Changing a nanobody against deoxyribose-phosphate aldolase

The target is deoxyribose-phosphate aldolase from Chloroflexota: MPANCGALVQPVARYLDSALHKPEATPEDVRKLCAEALQWNIAGVYTNPVYLPLVADLLKNSTITVGSIAGFPLGGFLTKTKVFEAITYIEMGASEIDMVLSVGQLKAGEYQAVLDDITAVADAVHSKGKIIKVILETSLLTRDEKIIACLLAQAGKADFVKTSTGFSSAGATVEDVDLMRRVVGTTMKVKASAGIHTLEKTLALIHAGADRLGTSKAALISADAEKLKVGIDG

The starting binder is a nanobody: QVQLVESGGGLVQPGGSLRLSCAASGFHFSLSSMNWYRQVPGQGLEWVTSINVFLDIKYADSVKGRFTVSRDNPKSTVSLQMNSLKPEDTGVYYCMAINILNPGVEHWGQGTQVTVSS

Predicted complex (target, then binder):
């Protein structure tokens, strides 16, 4: 284990975004997710956007971030549509937007198109004083493509690079988070997502450089962290 | 406007060392491959080294083991540490950038003079 595992700058729960993007998710599932987020003071909540008014209402008196998505999960959508999604969901209460880059155009070497897409969405989100994250979908990328995607997100002035949608064959790895941190340095934050089910993996990804983690197991991880007294006292 | 400004050249005795720096502005530095070239008296322009966006480094055979290139993306600089300098290393050293967004366009600095003389 990393020597600084128990000396985090914030409680483990404050690193976690609790996510529920299953197509079959119901309002009752969303209420349960928000209740758990309130119980553990989770950093943020992400649901299917039709539930944004519900989530915003349930969390309105808390410090929990309401997040949403654009061009999710496939990425190969029109830039103007991603912009419209981002602004619409911000107007519905989201303060952080996780967009998916155009993976196919990246693989085709159409780097200006990928940069223009990121820049347009980032400009729109920033015009509202909000935060944008760019999902790379690392399981679909070679190492060099991960590097280029990070550099394009940086050039496009995104606030975070993020590993995964949760809809691909694999999720976050320590290797990918370490690479993304090294590429973006201190100019951007890193979010790890998908396949994060345990406190042990959570801590490993934080040590590798993740500032935020997306998981469907935020309550379990938070409970385990409290049981084992990991993080800042409290 | 794209600008590349080399510095760190000078007069040095054989076996000495110099560190060249290239400060870049006006473009996406991290998305550019960075290159060093030199103009040796009586010869054409010679490629010396490159460091690409993936941090892959290549050296001309004549400088391998003596020269080290590095880049600092936050500061938009590329550096060339030159050790064990020889009289044949004398020349004007140029920094050159190719942005992956527009790979047909080369951006060149003004050059810095390196003189290795006993």
């Amino acid at each position: 284990m990393p020597a600084n595992c128990g000396a985090l700058v914030q409680p483990v729960a404050r690193y976690l975004d609790s996510a529920l993007h299953k197509p079959e998710a119901t309002p009752e599932d969303v209420r349960k997710l928000c209740a758990e987020a309130l119980q553990w003071n989770i950093a943020g909540v992400y649901t299917n956007p039709v539930y944004l008014p519900l989530v915003a209402d349930l969390l309105k008196n808390s410090t929990i971030t309401v997040g949403s998505i654009a061009g999710f999960p496939l990425g190969g959508f029109l830039t103007k549509t991603k912009v419209f999604e981002a602004i619409t969901y911000i107007e519905m209460g989201a303060s952080e937007i996780d967009m998916v880059l155009s993976v196919g155009q990246l693989k085709a070497g159409e780097y200006q198109a990928v940069l223009d897409d990121i820049t347009a969405v980032a400009d729109a989100v920033h015009s509202k004083g909000k935060i944008i994250k760019v999902i790379l979908e690392t399981s679909l990328l070679t190492r060099d493509e991960k590097i280029i995607a990070c550099l394009l997100a940086q050039a496009g002035k995104a606030d975070f690079v993020k590993t995964s949608t949760g809809f691909s064959s694999a999720g976050a790895t320590v290797e990918d988070v370490d690479l993304m941190r090294r590429v973006v340095g201190t100019t951007m934050k890193v979010k790890a997502s998908a396949g994060i089910h345990t406190l042990e993996k959570t801590l490993a990804l934080i040590h590798a450089g993740a500032d935020r983690l997306g998981t469907s197991k935020a309550a379990l991880i938070s409970a385990d962290a409290e049981k084992l007294k990991v993080g800042i006292d409290g | 406007q794209v600008q590349l400004v080399e510095s760190g050249g000078g007069l040095v005795q054989p076996g000495g060392s110099l560190r060249l720096s290239c400060a870049a502005s006006g473009f996406h530095f991290s998305l550019s491959s960075m290159n060093w070239y030199r103009q040796v008296p009586g010869q054409g322009l010679e490629w010396v080294t490159s460091i690409n966006v993936f941090l892959d480094i290549k050296y001309a055979d004549s400088v391998k083991g003596r020269f080290t290139v590095s880049r600092d993306n936050p500061k938009s600089t590329v550096s060339l540490q030159m050790n064990s300098l020889k009289p044949e290393d004398t020349g004007v050293y140029y920094c050159m950038a190719i942005n992956i967004l527009n790979p047909g366009v080369e951006h060149w600095g003004q050059g810095t003079q390196v003189t290795v003389s006993s």

The site is a largely hydrophobic helical surface formed by the target's Tyr111, Gln112, Leu115, Asp144, Ile147, Ile148, Leu151, Leu152, Gln154 and Ala155. In the binder's first loop, CDR1, His28 rests against Ala155, and Leu31 against Leu151 and Leu152. Phe54 in CDR2 covers Asp144, Ile147 and Ile148. In CDR3, Ile100 meets Tyr111, while Leu101 meets Tyr111 and Gln112.

Numbering is sequential along each chain, with no antibody scheme, and every change is in the binder. All structures and outcomes here are computed, and none has been measured.

What happens with Ser30Leu in CDR1 and Phe54Tyr in CDR2?

Result: The mutant is about level with the start in the prediction, so the start remains the running best. Where Ser30 grazes the target's Leu151 and Gln154, leucine settles against both and Ala155, which Leu31 also reaches. Tyr54 keeps Asp144 and Ile148 but loses Ile147. Gains and losses may cancel.

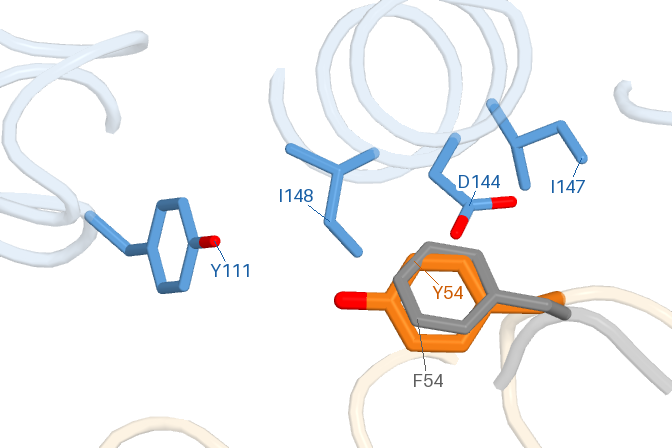
Phe54Tyr, with the old side chain gray, the new one orange, and the target's Tyr111, Asp144, Ile147 and Ile148 blue. Each close-up shows one of several predicted models, with close polar atoms joined by dashes; some don't hold up in repeat predictions, and the text doesn't count them.

How does Leu101Arg in CDR3 fare?

Result: It comes out far behind in the prediction. Leucine lies against the target's Tyr111 and Gln112, whereas the arginine mutant has no dependable placement. A long, charged side chain probably suits this partly hydrophobic spot poorly.

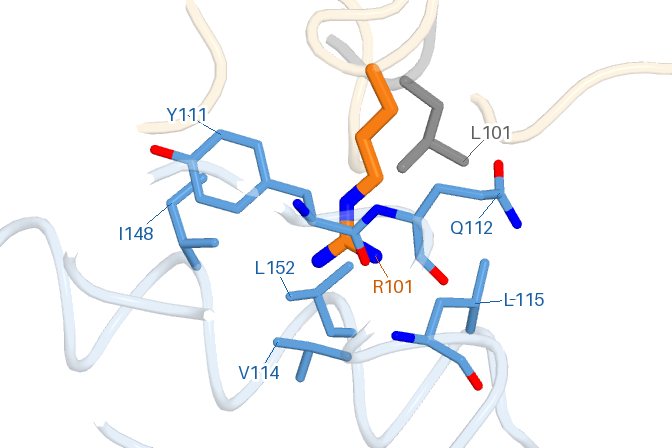
Leu101Arg laid onto the earlier design's pose, near target Tyr111, Gln112, Leu115 and Leu152.

What about Leu31Gln in CDR1 with Ile100Leu in CDR3?

Result: The pair falls far behind in the prediction, and its position on the target is uncertain. Glutamine puts a polar amide where Leu31 meets the target's Leu151 and Leu152, while Leu100 reshapes the side chain facing Tyr111. Either could be responsible.

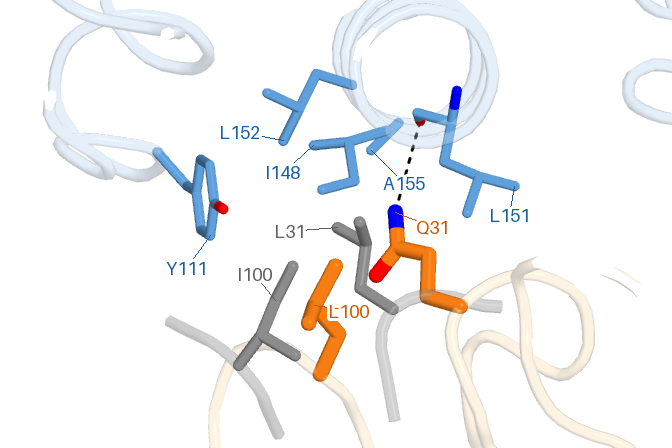
Leu31Gln and Ile100Leu with target Tyr111, Ile148, Leu151 and Leu152.

What does Leu101Lys do?

Result: The prediction puts it far behind. With lysine replacing the leucine beside the target's Tyr111 and Gln112, no trustworthy arrangement emerges. Together with arginine, this suggests that long, positive side chains are unwelcome here.

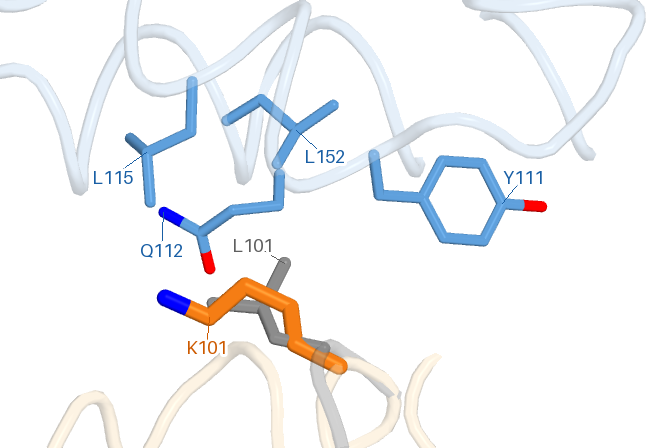
Leu101Lys with target Tyr111, Gln112, Leu115 and Leu152.

How do Phe54Asn and Ile100Ala fare together?

Result: This mutant lands far behind in the prediction, without a reliable placement. It gives up the ring over the target's Asp144, Ile147 and Ile148 and most of the side chain against Tyr111. Losing hydrophobic surface in two loops is a plausible cause.

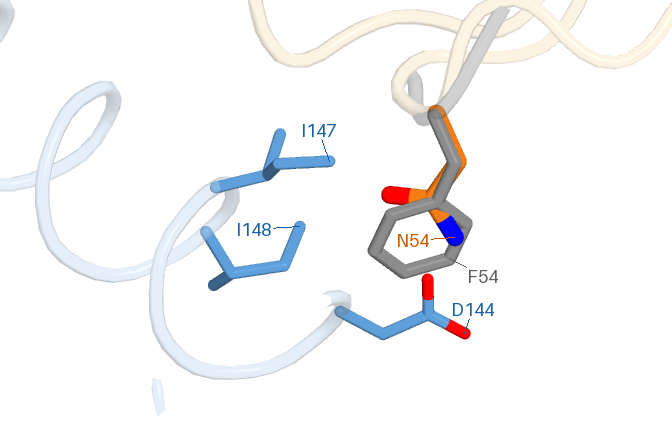
Phe54Asn with target Asp144, Ile147 and Ile148.

What follows from Ser30Asn?

Result: It comes out ahead in the prediction and becomes the running best, carrying Asn30 forward. Serine only brushes the target's Leu151 and Gln154, but asparagine forms a hydrogen bond with Gln154. Its amide reaches farther than serine's hydroxyl and can both donate and accept, which probably suits a glutamine partner.

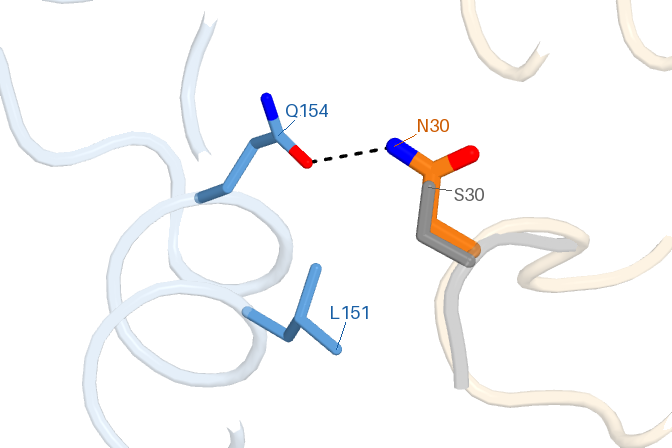
Ser30Asn with target Leu151 and Gln154.

What if Asn30Thr is combined with Leu101Ser?

Result: The combination is far behind the running best in the prediction. Thr30 loses the hydrogen bond to the target's Gln154, merely skimming it and Leu151. Ser101 stays against Tyr111 and Gln112 and adds a hydrogen bond to Gln112, while Leu31 gains Ala155. A new hydrogen bond does not guarantee a better design.

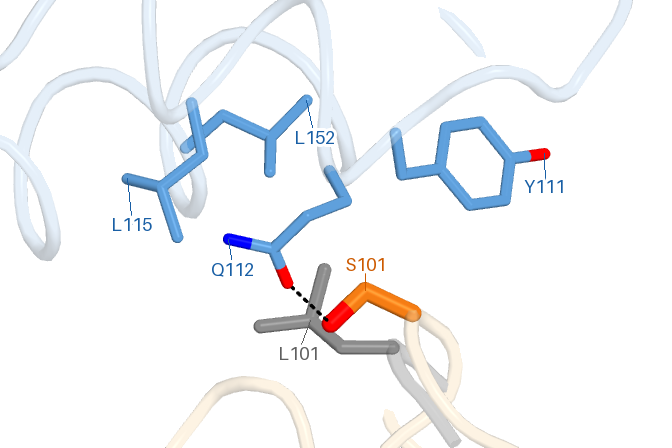
Leu101Ser with target Tyr111, Gln112, Leu115 and Leu152.

Where does Asn30Asp leave the design?

Result: It comes out behind in the prediction. Aspartate has nearly asparagine's shape, yet the hydrogen bond to the target's Gln154 disappears, leaving only faint contact with it and Leu151. The bond may need asparagine's donor group, or a charge may sit poorly beside Leu151.

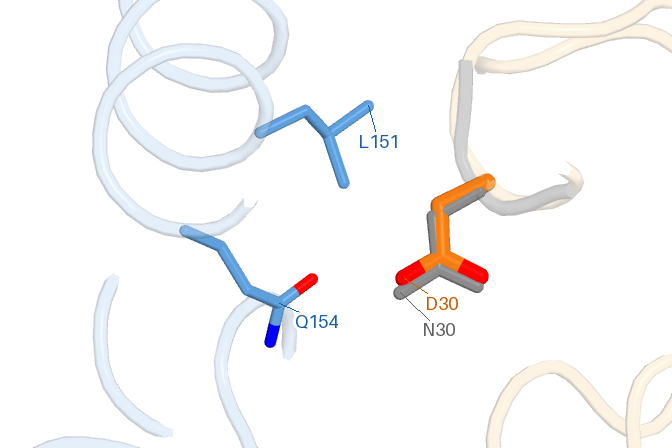
Asn30Asp with target Leu151 and Gln154.

What happens when CDR3 takes Ile100Thr and Leu101Asp?

Result: The prediction leaves this mutant far behind, with no clear placement. In the running best, Ile100 touches the target's Tyr111 and Ile148, and Leu101 touches Tyr111 and Gln112. A hydroxyl and a negative charge probably make the loop too polar for this patch, though their effects cannot be separated.

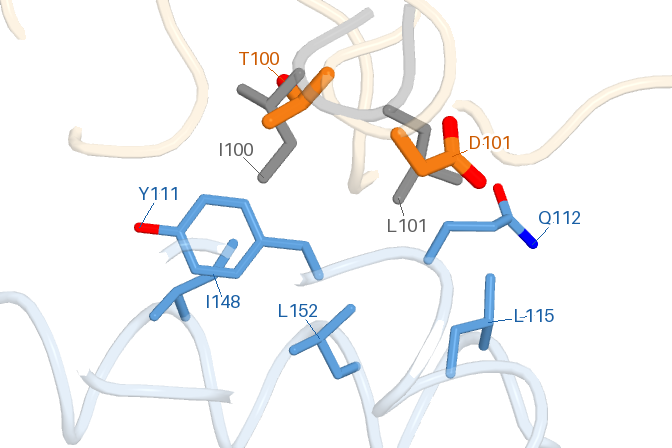
Leu101Asp and Ile100Thr with target Tyr111, Gln112, Leu115 and Ile148.

How about His28Asn in CDR1 with Leu101Tyr?

Result: Far behind is where the prediction places them, and how the mutant would sit is unresolved. His28 has only slight contact with the target's Leu115 and Ala155 in the running best. Tyrosine may be too bulky for leucine's place beside Tyr111 and Gln112, but Asn28 could also contribute.

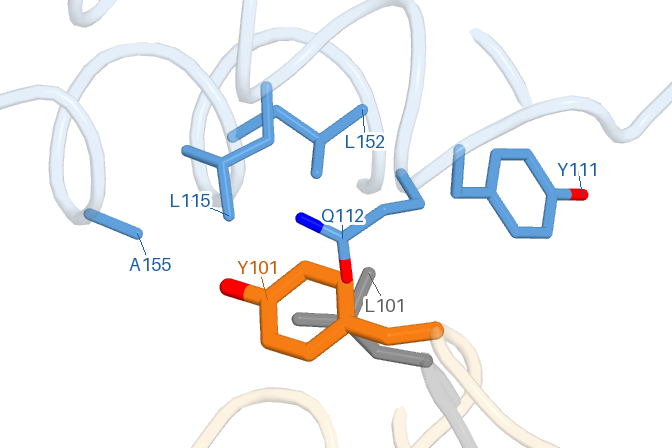
Leu101Tyr with target Tyr111, Gln112, Leu115 and Leu152.

What does Leu101Ala do?

Result: It finishes roughly even in the prediction, and the running best keeps its leucine. Alanine still touches the target's Tyr111 and Gln112, and Leu31 picks up Ala155. Leucine's full bulk therefore seems unnecessary, and avoiding charge or excess size may matter more than filling the space.

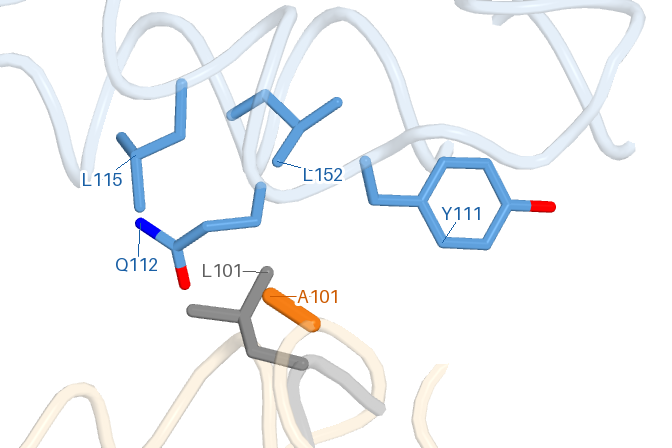
Leu101Ala with target Tyr111, Gln112, Leu115 and Leu152.

And what of Val53Ala in CDR2?

Result: It drops far behind in the prediction. Valine and alanine both just graze the target's Ile147 and Leu151. Elsewhere, Asn30 gains contact with Leu151, while Phe54 loses Ile147. Valine may brace the loop that presents Phe54, but these small shifts do not fully explain so large a drop.

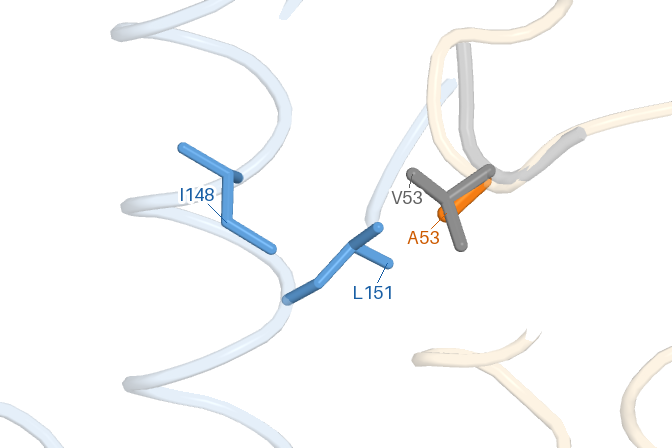
Val53Ala with target Ile148 and Leu151.

How do Leu31Met and Val53Thr fare as a pair?

Result: They come out far behind in the prediction. Met31 keeps the target's Leu151 and Leu152 and adds Ile148. Thr53 brushes Leu151 but loses valine's light touch on Ile147. Given the alanine result, position 53 may need valine's hydrophobic branches, although the more flexible methionine could share the cost.

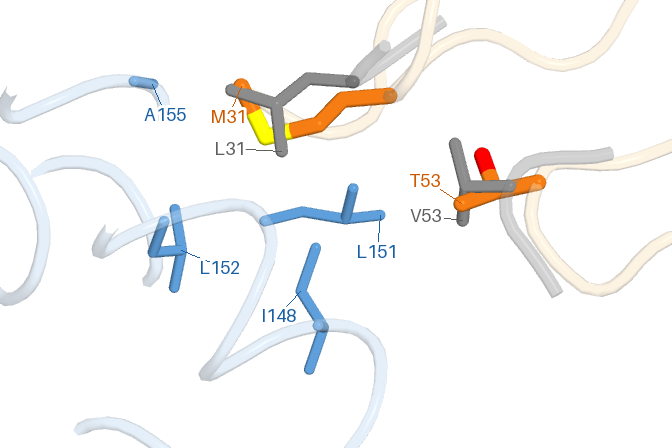
Leu31Met and Val53Thr with target Ile148, Leu151 and Leu152.

What comes of Ser33Thr in CDR1 with Asn99Pro in CDR3?

Result: The pair moves ahead in the prediction, and both changes enter the running best. Neither position touches the target consistently, before or after, so contacts do not explain the gain. Proline restricts the backbone and threonine adds a branch, so either might steady a binding loop.

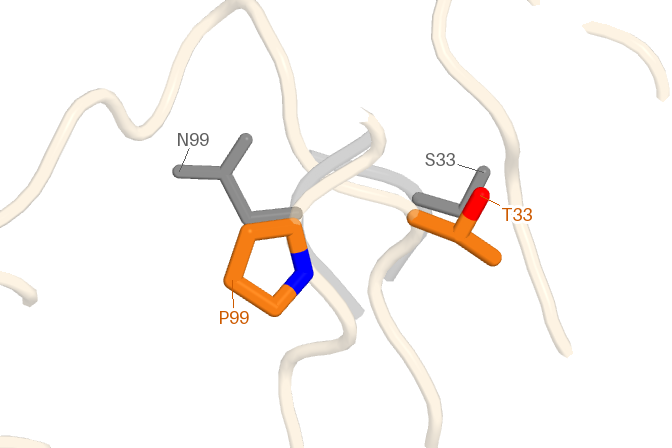
Ser33Thr and Asn99Pro, with no target residue close enough to be drawn.

What happens with Ile98Lys and Leu101Ile, both in CDR3?

Result: This mutant comes out ahead in the prediction and becomes the running best with both changes. Position 98 makes no lasting target contact as either residue. Ile101 keeps the target's Gln112 but gives up Tyr111. Isoleucine remains nonpolar and moderate in size, yet the contacts do not account for the gain, and neither change can be credited alone.

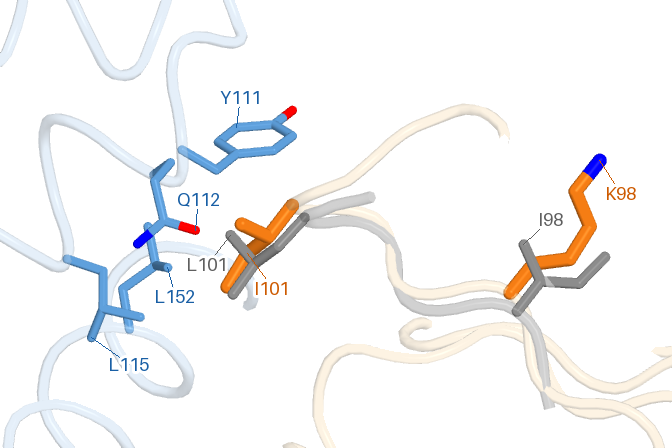
Leu101Ile and Ile98Lys with target Tyr111, Gln112, Leu115 and Leu152.

What if Leu31Gln is paired with Phe54Asn?

Result: The prediction sets the mutant far behind, and it has no settled position on the target. Polar amides replace the leucine against the target's Leu151 and Leu152 and the ring over Asp144, Ile147 and Ile148. Amides are costly to bury without hydrogen-bond partners, which may explain the loss.

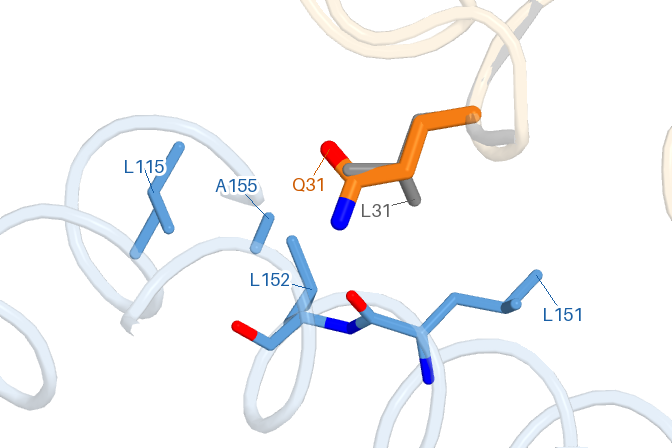
Leu31Gln laid onto the earlier design's pose, near target Leu115, Leu151, Leu152 and Ala155.

How does Leu31Gln fare alongside Phe54Val?

Result: It too ends far behind in the prediction, with its placement in doubt. Valine is hydrophobic but offers less surface than phenylalanine to the target's Asp144, Ile147 and Ile148. Gln31 again replaces the leucine facing Leu151 and Leu152, so this does not show whether valine alone would be tolerated.

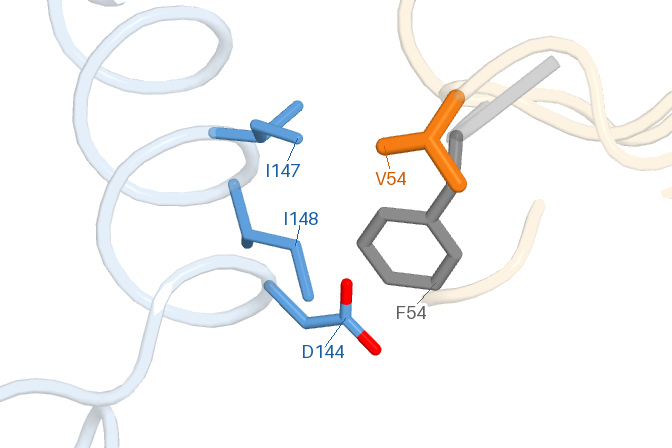
Phe54Val laid onto the earlier design's pose, near target Asp144, Ile147 and Ile148.

The overall best design carries Ser30Asn, Ser33Thr, Ile98Lys, Asn99Pro and Leu101Ile. It comes out far ahead of the start in the prediction, with a confidently modelled interface.

Its sequence is: QVQLVESGGGLVQPGGSLRLSCAASGFHFNLSTMNWYRQVPGQGLEWVTSINVFLDIKYADSVKGRFTVSRDNPKSTVSLQMNSLKPEDTGVYYCMAKPIINPGVEHWGQGTQVTVSS

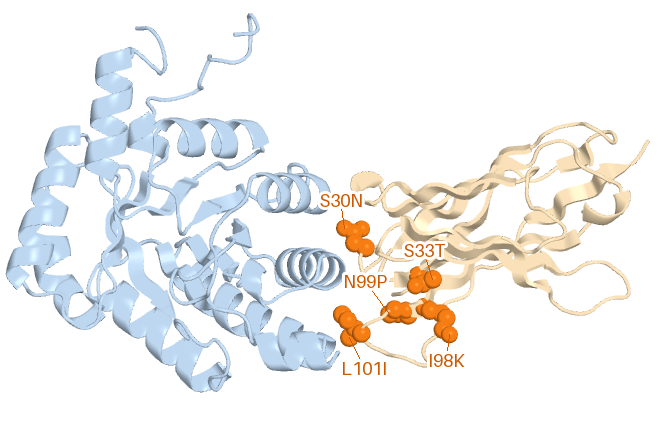
The whole final complex, with the target pale blue, the binder pale orange, and side chains that differ from the start as orange spheres.

Against this target, the predictions favor a hydrophobic center with a neutral hydrogen bond beside it. The binder's Leu31 covers the target's Leu151 and Leu152, Phe54 covers Asp144, Ile147 and Ile148, and Ile100 meets Tyr111 and Ile148. These three are best left hydrophobic, though each was only changed alongside another residue. His28 rests on Ala155, and asparagine is the favored residue at position 30 for bonding to Gln154.

At binder position 101, beside the target's Gln112, the predictions favor a small or medium nonpolar side chain. They also favor keeping Val53 despite its light contact, and including Thr33 with Pro99 and Lys98 with Ile101, each supported only as a pair. They point away from aspartate at 30, a smaller side chain at 53, long positive residues at 101, and polar replacements across the hydrophobic center.